Scientist: The target is a bacterial addiction module toxin of the HicA family, with this sequence: MTFWYHIGIINFMPRKIRQLIKDLEKAGFINRGGKGSHRNLIHPKGIAITISGKLGDDAKQYQEKEVQLKIKRSKK

The starting antibody Fv, numbered sequentially along each chain, is: VH: QVQLVQSGAEVKKPGASVKVSCKASGYTFDSQPINWMRQAPGQGLEWMGWISPLSGVKTYADKFQGRVTFTLDTSISTAYMELSRLRSDDTAVYYCARDSDDEPGLAYWGQGTLVTVSS VL: DVVMTQSPLSLPVTLGQPASISCRSSQSSPLGFGNNSLHWYLQKPGQSPQLLIYLASNRASGVPDRFSGSGSGTDFTLKISRVEAEDVGVYYCMQRFVIFDTFGQGTKLEIK

A model of the two together, with the target as the first chain:
Amino acid sequence: MTFWYHIGIINFMPRKIRQLIKDLEKAGFINRGGKGSHRNLIHPKGIAITISGKLGDDAKQYQEKEVQLKIKRSKK
Amino acid sequence: QVQLVQSGAEVKKPGASVKVSCKASGYTFDSQPINWMRQAPGQGLEWMGWISPLSGVKTYADKFQGRVTFTLDTSISTAYMELSRLRSDDTAVYYCARDSDDEPGLAYWGQGTLVTVSS
Amino acid sequence: DVVMTQSPLSLPVTLGQPASISCRSSQSSPLGFGNNSLHWYLQKPGQSPQLLIYLASNRASGVPDRFSGSGSGTDFTLKISRVEAEDVGVYYCMQRFVIFDTFGQGTKLEIK
């Protein structure tokens, strides 16, 4: 019972869209704008990602995975 | 309603520095980058660069690299542009601007700050 | 170096007549929403610039439907179907690239 609460409850909560955008910008992606609630970010190496949602929204799992992948590619 | 209010006009001598402020209201300050432009008298618009209030990351146009610094004070929703080693050809109106959250392109502009550099 | 060339630089127009302004880029923009990262602004006398058209062809909020934009890649056009007195000022195109933005030199529209 108590074993489950010690392992990883903190990592259970989704991050906010704000944090995804901040991670992308610190990795060299540049917000060049977009229609509606979309942000089109592009890295000088030509890697692009679109992030939808307001800064205060919870990130979806697919958004987290895409951000991680695109940042990894930008470092190669 | 989004509003960008800039500091007042400045008169400087060559070799000095100037710091222009841009205070934002009516929106979440960190939602879009703040861009800086200038316009010399009778001339066109020139892009100087931008800063992200979200991350503090910035980009400077090549022409200004080494002379311009963008900074933020997020506690008062204010961006700053400092230009050093001023020359007479730095005389211009300086603008801050940002995108709206819905439309790319610079939808919101400050009123402009005249900086005059004269000996 | 990317150069944005506007033509004409001076545009005298009779009230009520159409006007057309061209913007040509020396390179196309590689941004992820196509070749359309081109915006148009009007700077009325004594005012800050105001956004008219974004992404080549979309009117910004509050812009009258007599304004329209078209083009892609390196060739862009702003059209005014019927010029009104309040349209006087300098028109700028601006194209966004990955790490920088570039303005055209401006087109001064006057009523003759």

Colleague: Every structure, and every gain, loss or tie in binding, is a computational estimate rather than a measurement.

Scientist: How would you categorise VL I99V: affinity-enhancing, affinity-reducing or affinity-neutral?

Colleague: Affinity-enhancing, by prediction, so this design becomes the parent. In CDR-L3, VL Ile99 rests against target Ile30 and Pro44. Valine, one carbon smaller, keeps only the Ile30 contact. A compact branched side chain seems sufficient for this hydrophobic patch, though the contacts don't explain why it does better.

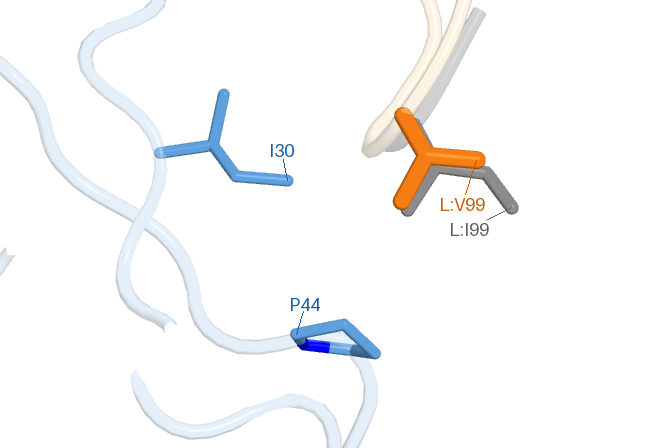
VL I99V beside target Ile30 and Pro44, with the old side chain gray, the new one orange and target residues blue. Throughout, dashed lines are the polar contacts of just the one model drawn; the description keeps to bonds found in a majority of the models.

Scientist: What does VH P33Y do to affinity for the target?

Colleague: It raises predicted affinity greatly, and joins VL I99V in the parent. VH Pro33, in CDR-H1, only grazes target Asn31. Tyrosine lies against target Glu25, Ile30 and Asn31, and hydrogen-bonds to Glu25 and the Asn31 backbone. Elsewhere, hydrogen bonds from VH Ser31 to target Arg39 and from VH Gln32 to target Asn31 disappear, as does VL Phe33's contact with target Asn40. The broad ring and its hydrogen bonds apparently more than repay those losses.

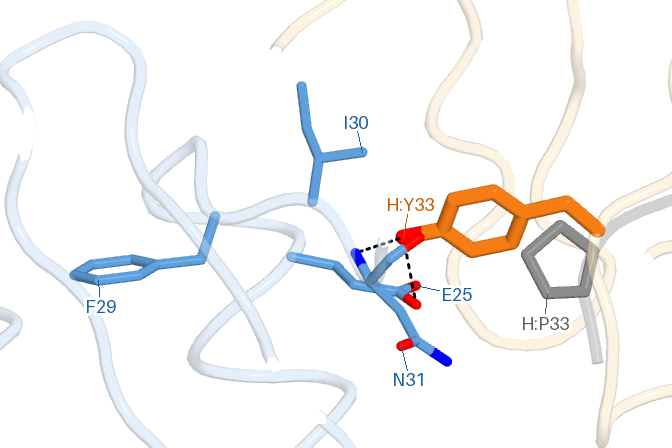
VH P33Y with target Glu25, Phe29, Ile30 and Asn31.

Scientist: Does the VH Q32Y design show enhanced affinity over the parent?

Colleague: No, predicted affinity is comparable, and the parent stays. Neither glutamine nor tyrosine holds a steady target contact at this CDR-H1 position, so the added ring has no partner. VH Val57 gains contact with target Glu25, while VH Ser55 loses its backbone hydrogen bond to target Lys26.

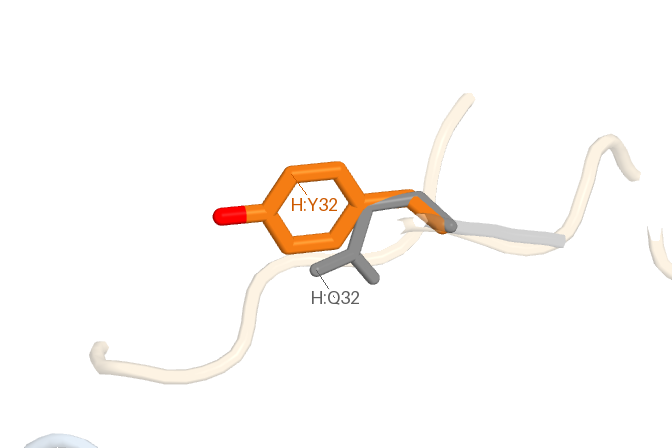
VH Q32Y, with no target residue near enough to draw.

Scientist: True or false: VL G32L would outperform the parent in binding the target.

Colleague: False, the two are predicted to tie, so glycine stays. It has no steady target contact in CDR-L1, whereas leucine reaches target Arg32, and VL Phe33 settles against target Asn40, Leu41 and Ile42. However, VL Leu31 lets go of target Arg32 and Ile42. The loop seems to trade one set of contacts for another.

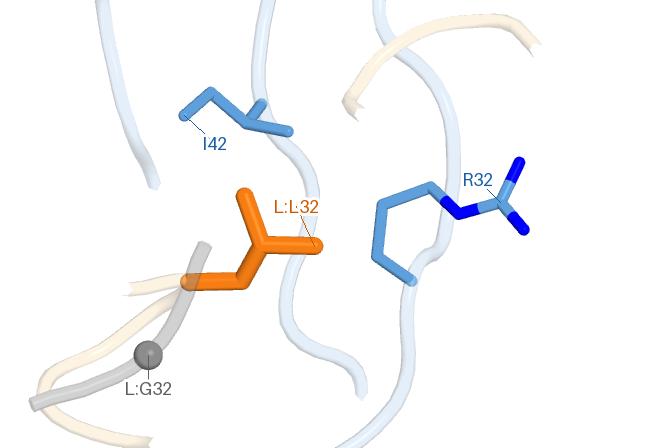
VL G32L with target Arg32 and Ile42.

Scientist: Evaluate how VH S31D affects this binder compared with the parent.

Colleague: It probably matches the parent in modelled binding, and is not kept. Serine and aspartate both just brush target Arg39 and Leu55 from CDR-H1, so the new charge forms no salt bridge. VH Leu54 gains contact with target Leu55, and VH Val57 with target Glu25. Against that, VH Asp30 loses its salt bridge to target Arg18, and VH Ser55 its backbone bond to target Lys26.

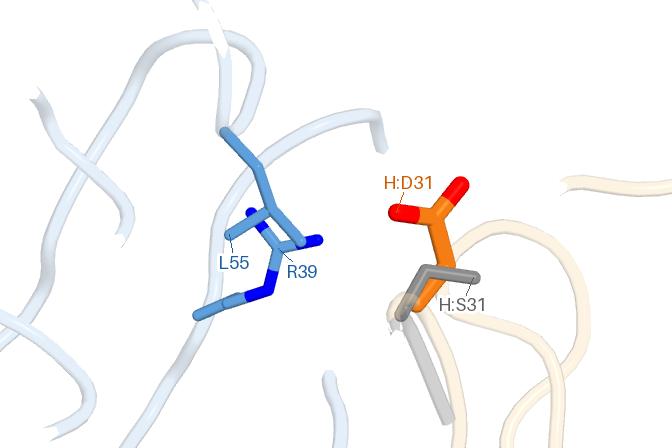
VH S31D with target Arg39 and Leu55.

Scientist: Is binding preserved, improved or reduced following VL F100P?

Colleague: Reduced, in the prediction. VL Phe100 in CDR-L3 only skims target Arg32, and proline makes no lasting contact. VH Tyr33 comes away from target Ile30, and VL Leu31 from target Arg32 and Ile42, although VL Phe33 reaches target Ile42 and VL Arg96 gains a backbone hydrogen bond to target Arg32. Proline restricts the backbone, so it may reshape the loop and disturb its neighbours.

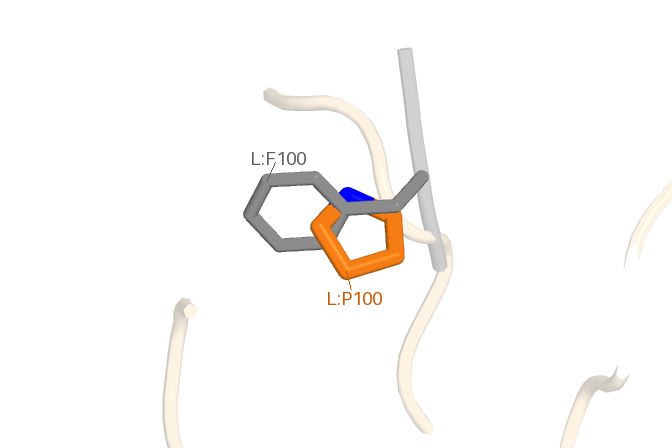
VL F100P, with no target residue within drawing range.

Scientist: Which category fits VL R96E: affinity-enhancing, affinity-reducing or affinity-neutral?

Colleague: Strongly affinity-reducing, as computed. VL Arg96 in CDR-L3 lies against target Arg32 despite their shared positive charge. Glutamate might look like the natural partner, but this design yields no reliable bound arrangement, so its contacts can't be described. Arginines can stack their flat charged groups, and VL Asp101 already offers target Arg32 a salt bridge, which may make the parent's pairing tolerable.

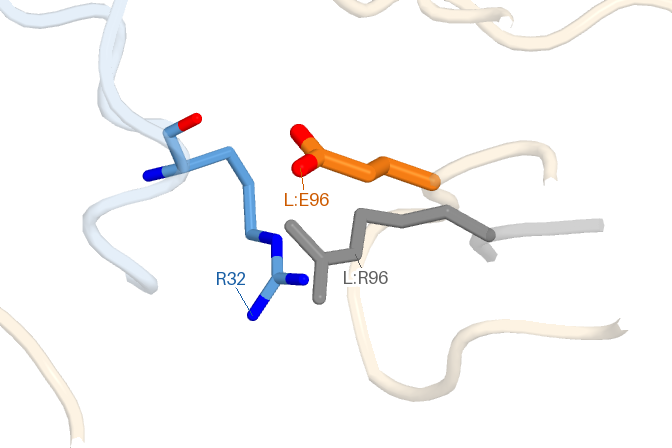
VL R96E with target Arg32.

Scientist: What happens to affinity with VL V99P?

Colleague: It is predicted to fall, so valine stays. Valine sits against target Ile30, while proline hardly reaches Ile30 or Arg32. New contacts from VL Val98 to target Ile30, VH Ser55 to target Lys22 and VH Val57 to target Glu25 don't compensate, and VH Ser55 loses its backbone bond to target Lys26. Looser packing or a constrained CDR-L3 could be responsible.

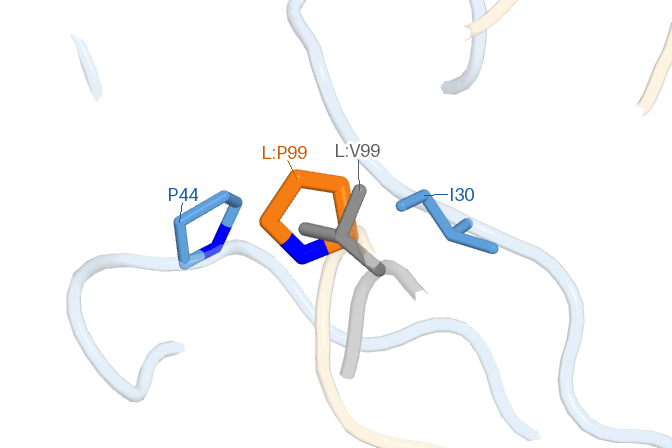
VL V99P with target Ile30 and Pro44.

Scientist: Does VH Y33N give enhanced affinity over the parent?

Colleague: No, predicted affinity is diminished. Asparagine makes only glancing contact with target Glu25 and Asn31, giving up tyrosine's hydrogen bonds and its packing against those residues and Ile30. Asparagine can form hydrogen bonds too, but like the original proline it probably lacks the reach and surface this site needs.

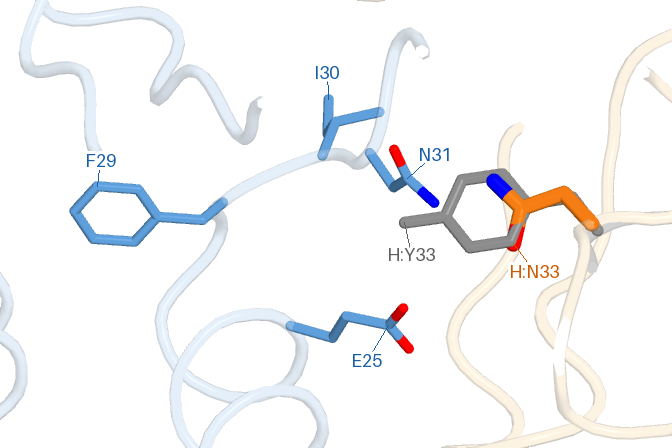
VH Y33N with target Glu25, Phe29, Ile30 and Asn31.

Scientist: True or false: the VL R96Q design would bind better than the parent.

Colleague: False, it is expected to underperform. Glutamine still lies against target Arg32, removes the like-charge pairing and hydrogen-bonds to that residue's backbone. VH Trp50 also gains contact with target Arg32, and VL Val99 with target Pro44, while the backbone bond from VH Ser55 to target Lys26 goes. These contacts don't readily explain the drop, but arginine is favored over both the neutral and the acidic replacement.

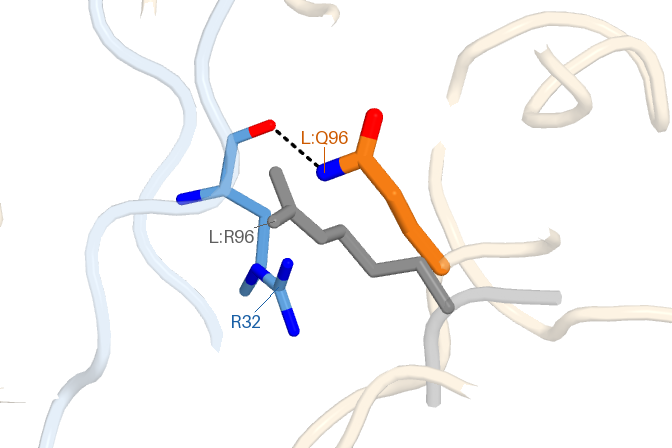
VL R96Q with target Arg32.

Scientist: How do you evaluate VL S29L against the parent?

Colleague: It probably underperforms in modelled binding. Neither residue at this CDR-L1 position engages the target steadily, so the effect looks indirect. VL Leu31 leaves target Arg32 and Ile42, and VH Ser55 loses its backbone bond to target Lys26. VL Phe33 picks up target Ile42, but unlike in VL G32L, nothing replaces the packing against target Arg32, which may be the difference.

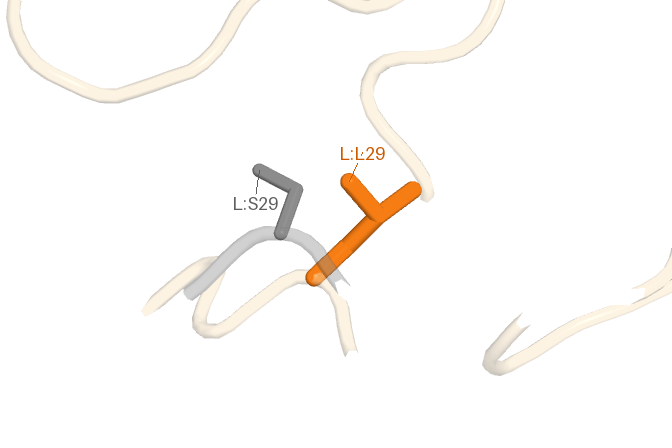
VL S29L, with no target residue close enough to show.

Scientist: Following VL F33Y, is binding preserved, improved or reduced?

Colleague: Preserved, according to the prediction, and the parent is unchanged. VL Phe33 in CDR-L1 has no stable target contact in the parent, and tyrosine has none either. The added hydroxyl finds nothing on the target to bond with.

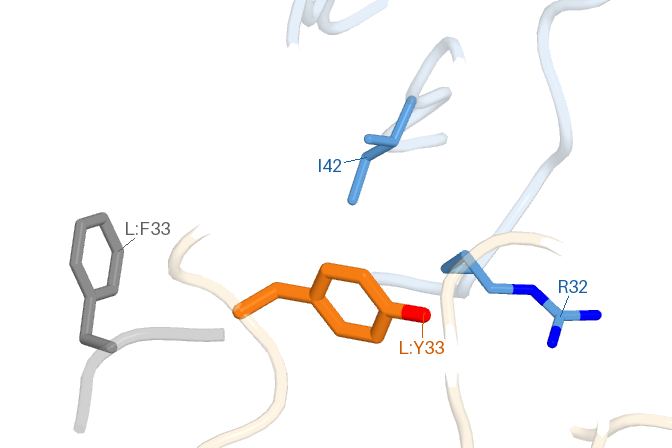
VL F33Y with target Arg32 and Ile42, the old binder overlaid on the new pose.

Scientist: Categorise VL S37P: does it enhance affinity, reduce it or count as neutral?

Colleague: It is computed to be affinity-neutral, and is not carried forward. Neither serine nor proline keeps in contact with the target from this CDR-L1 position, though VL Phe33 gains contact with target Asn40. The backbone here seems to accommodate proline better than the CDR-L3 positions do.

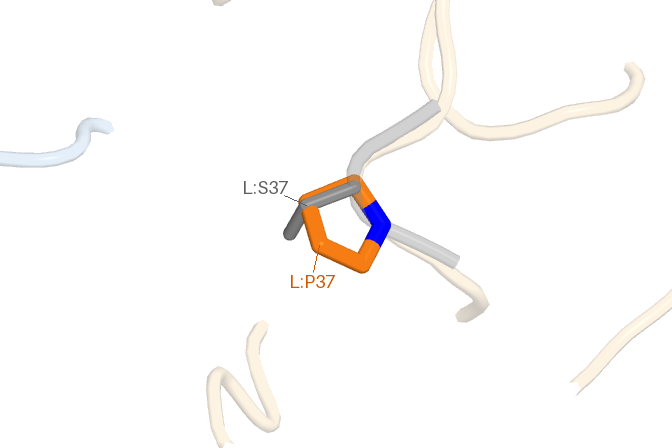
VL S37P, with no target residue near enough to appear.

Scientist: What does VH W50F do to affinity?

Colleague: It leaves predicted affinity about where it is, so tryptophan stays. Both rings rest on target Ile30 from CDR-H2, and with phenylalanine VL Val99 also reaches target Pro44. The smaller aromatic ring appears to cover this hydrophobic side chain well enough.

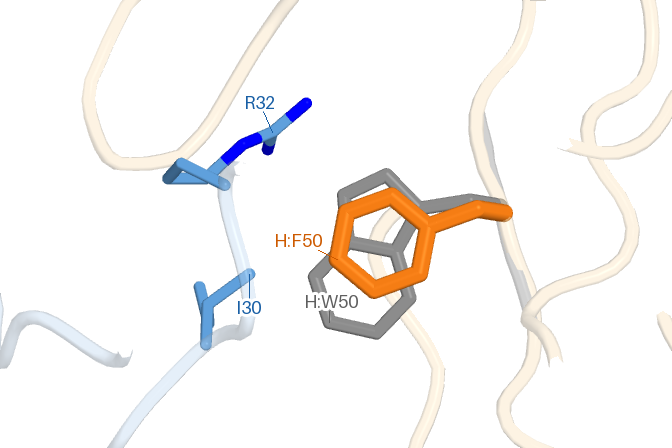
VH W50F with target Ile30 and Arg32.

Scientist: Does the VH D30Q design show enhanced affinity over the parent?

Colleague: No, predicted affinity is greatly diminished. VH Asp30 in CDR-H1 forms a salt bridge with target Arg18, while neutral glutamine holds no steady contact. The VH Ser55 backbone bond to target Lys26 goes too. Yet VH S31D loses both interactions and still ties, so the broken bridge can't be the whole explanation. That design gains other contacts and keeps acidic residues in the loop, which suggests that negative charge here matters even without a fixed pairing.

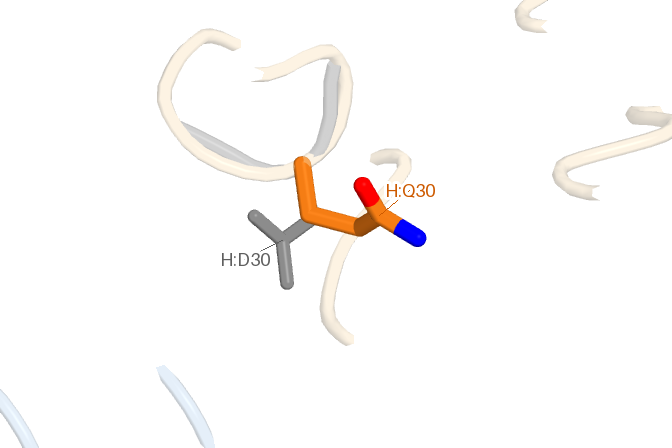
VH D30Q, the old binder overlaid on the new pose, with no target residue close enough to draw.

Scientist: True or false: VH L54E would outperform the parent in binding.

Colleague: False, it is predicted to underperform by a wide margin. VH Leu54 in CDR-H2 nestles against target Arg18, Ile21 and Lys22 on a helix. Glutamate keeps the Arg18 and Lys22 contacts and adds a salt bridge to Arg18, but loses Ile21, and VH Val57 comes off target Lys26. Despite its charged residues, this patch probably presents a hydrophobic surface made of isoleucine and the arginine and lysine stems. A salt bridge may not repay the cost of stripping water from a carboxylate there.

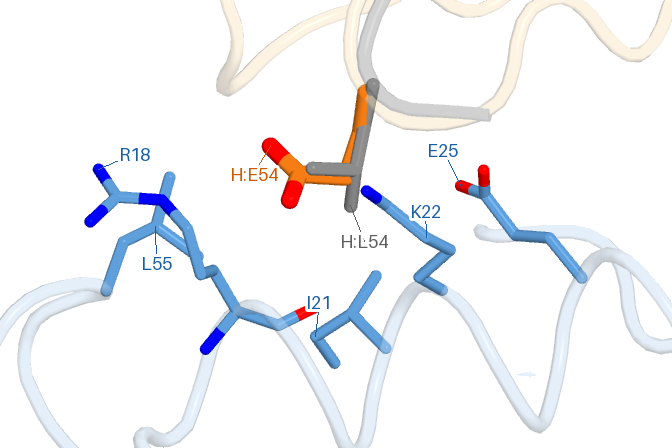
VH L54E with target Arg18, Ile21, Lys22, Glu25 and Leu55.

Scientist: Which design is best overall?

Colleague: The one carrying VL I99V and VH P33Y. It is predicted to bind far better than the starting design, with a confidently modelled interface. Its sequence is: VH: QVQLVQSGAEVKKPGASVKVSCKASGYTFDSQYINWMRQAPGQGLEWMGWISPLSGVKTYADKFQGRVTFTLDTSISTAYMELSRLRSDDTAVYYCARDSDDEPGLAYWGQGTLVTVSS VL: DVVMTQSPLSLPVTLGQPASISCRSSQSSPLGFGNNSLHWYLQKPGQSPQLLIYLASNRASGVPDRFSGSGSGTDFTLKISRVEAEDVGVYYCMQRFVVFDTFGQGTKLEIK

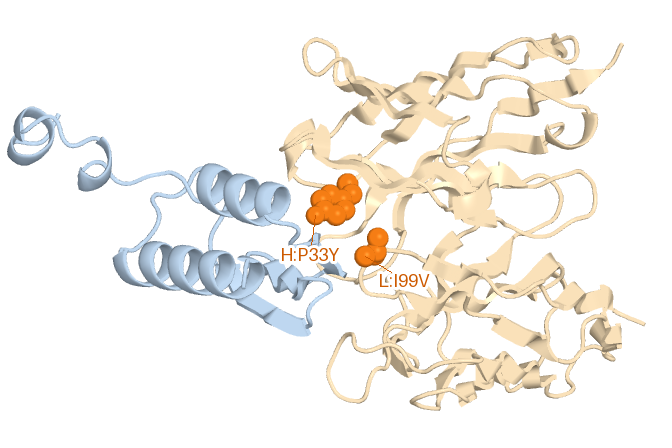
The whole final complex, with the target pale blue, the binder pale orange and the side chains that differ from the start as orange spheres.

Scientist: What does this target want from a binder?

Colleague: The predictions favor tyrosine at VH 33, long enough to cover target Glu25, Ile30 and Asn31 while hydrogen-bonding there. Along the target helix, they favor acidic VH Asp30 near Arg18 and hydrophobic VH Leu54 against Ile21. VH Ser52 and Ser55 also hydrogen-bond to target Glu25, though no substitution tests them.

Target Ile30 suits an aromatic ring at VH 50, either tryptophan or phenylalanine, and a compact valine at VL 99. Target Arg32 is held by packing from VL Leu31 and Arg96, backbone hydrogen bonds from VL Phe97 and Val98, and a salt bridge from VL Asp101.

The predictions disfavor shortening VH Tyr33, neutralising VH Asp30, leucine at VL 29, proline at VL 99 or 100, and glutamine or glutamate at VL 96. They also disfavor choosing a residue by charge alone: at VH 54 and VL 96, the side chains that already fit against a target arginine do far better than glutamate.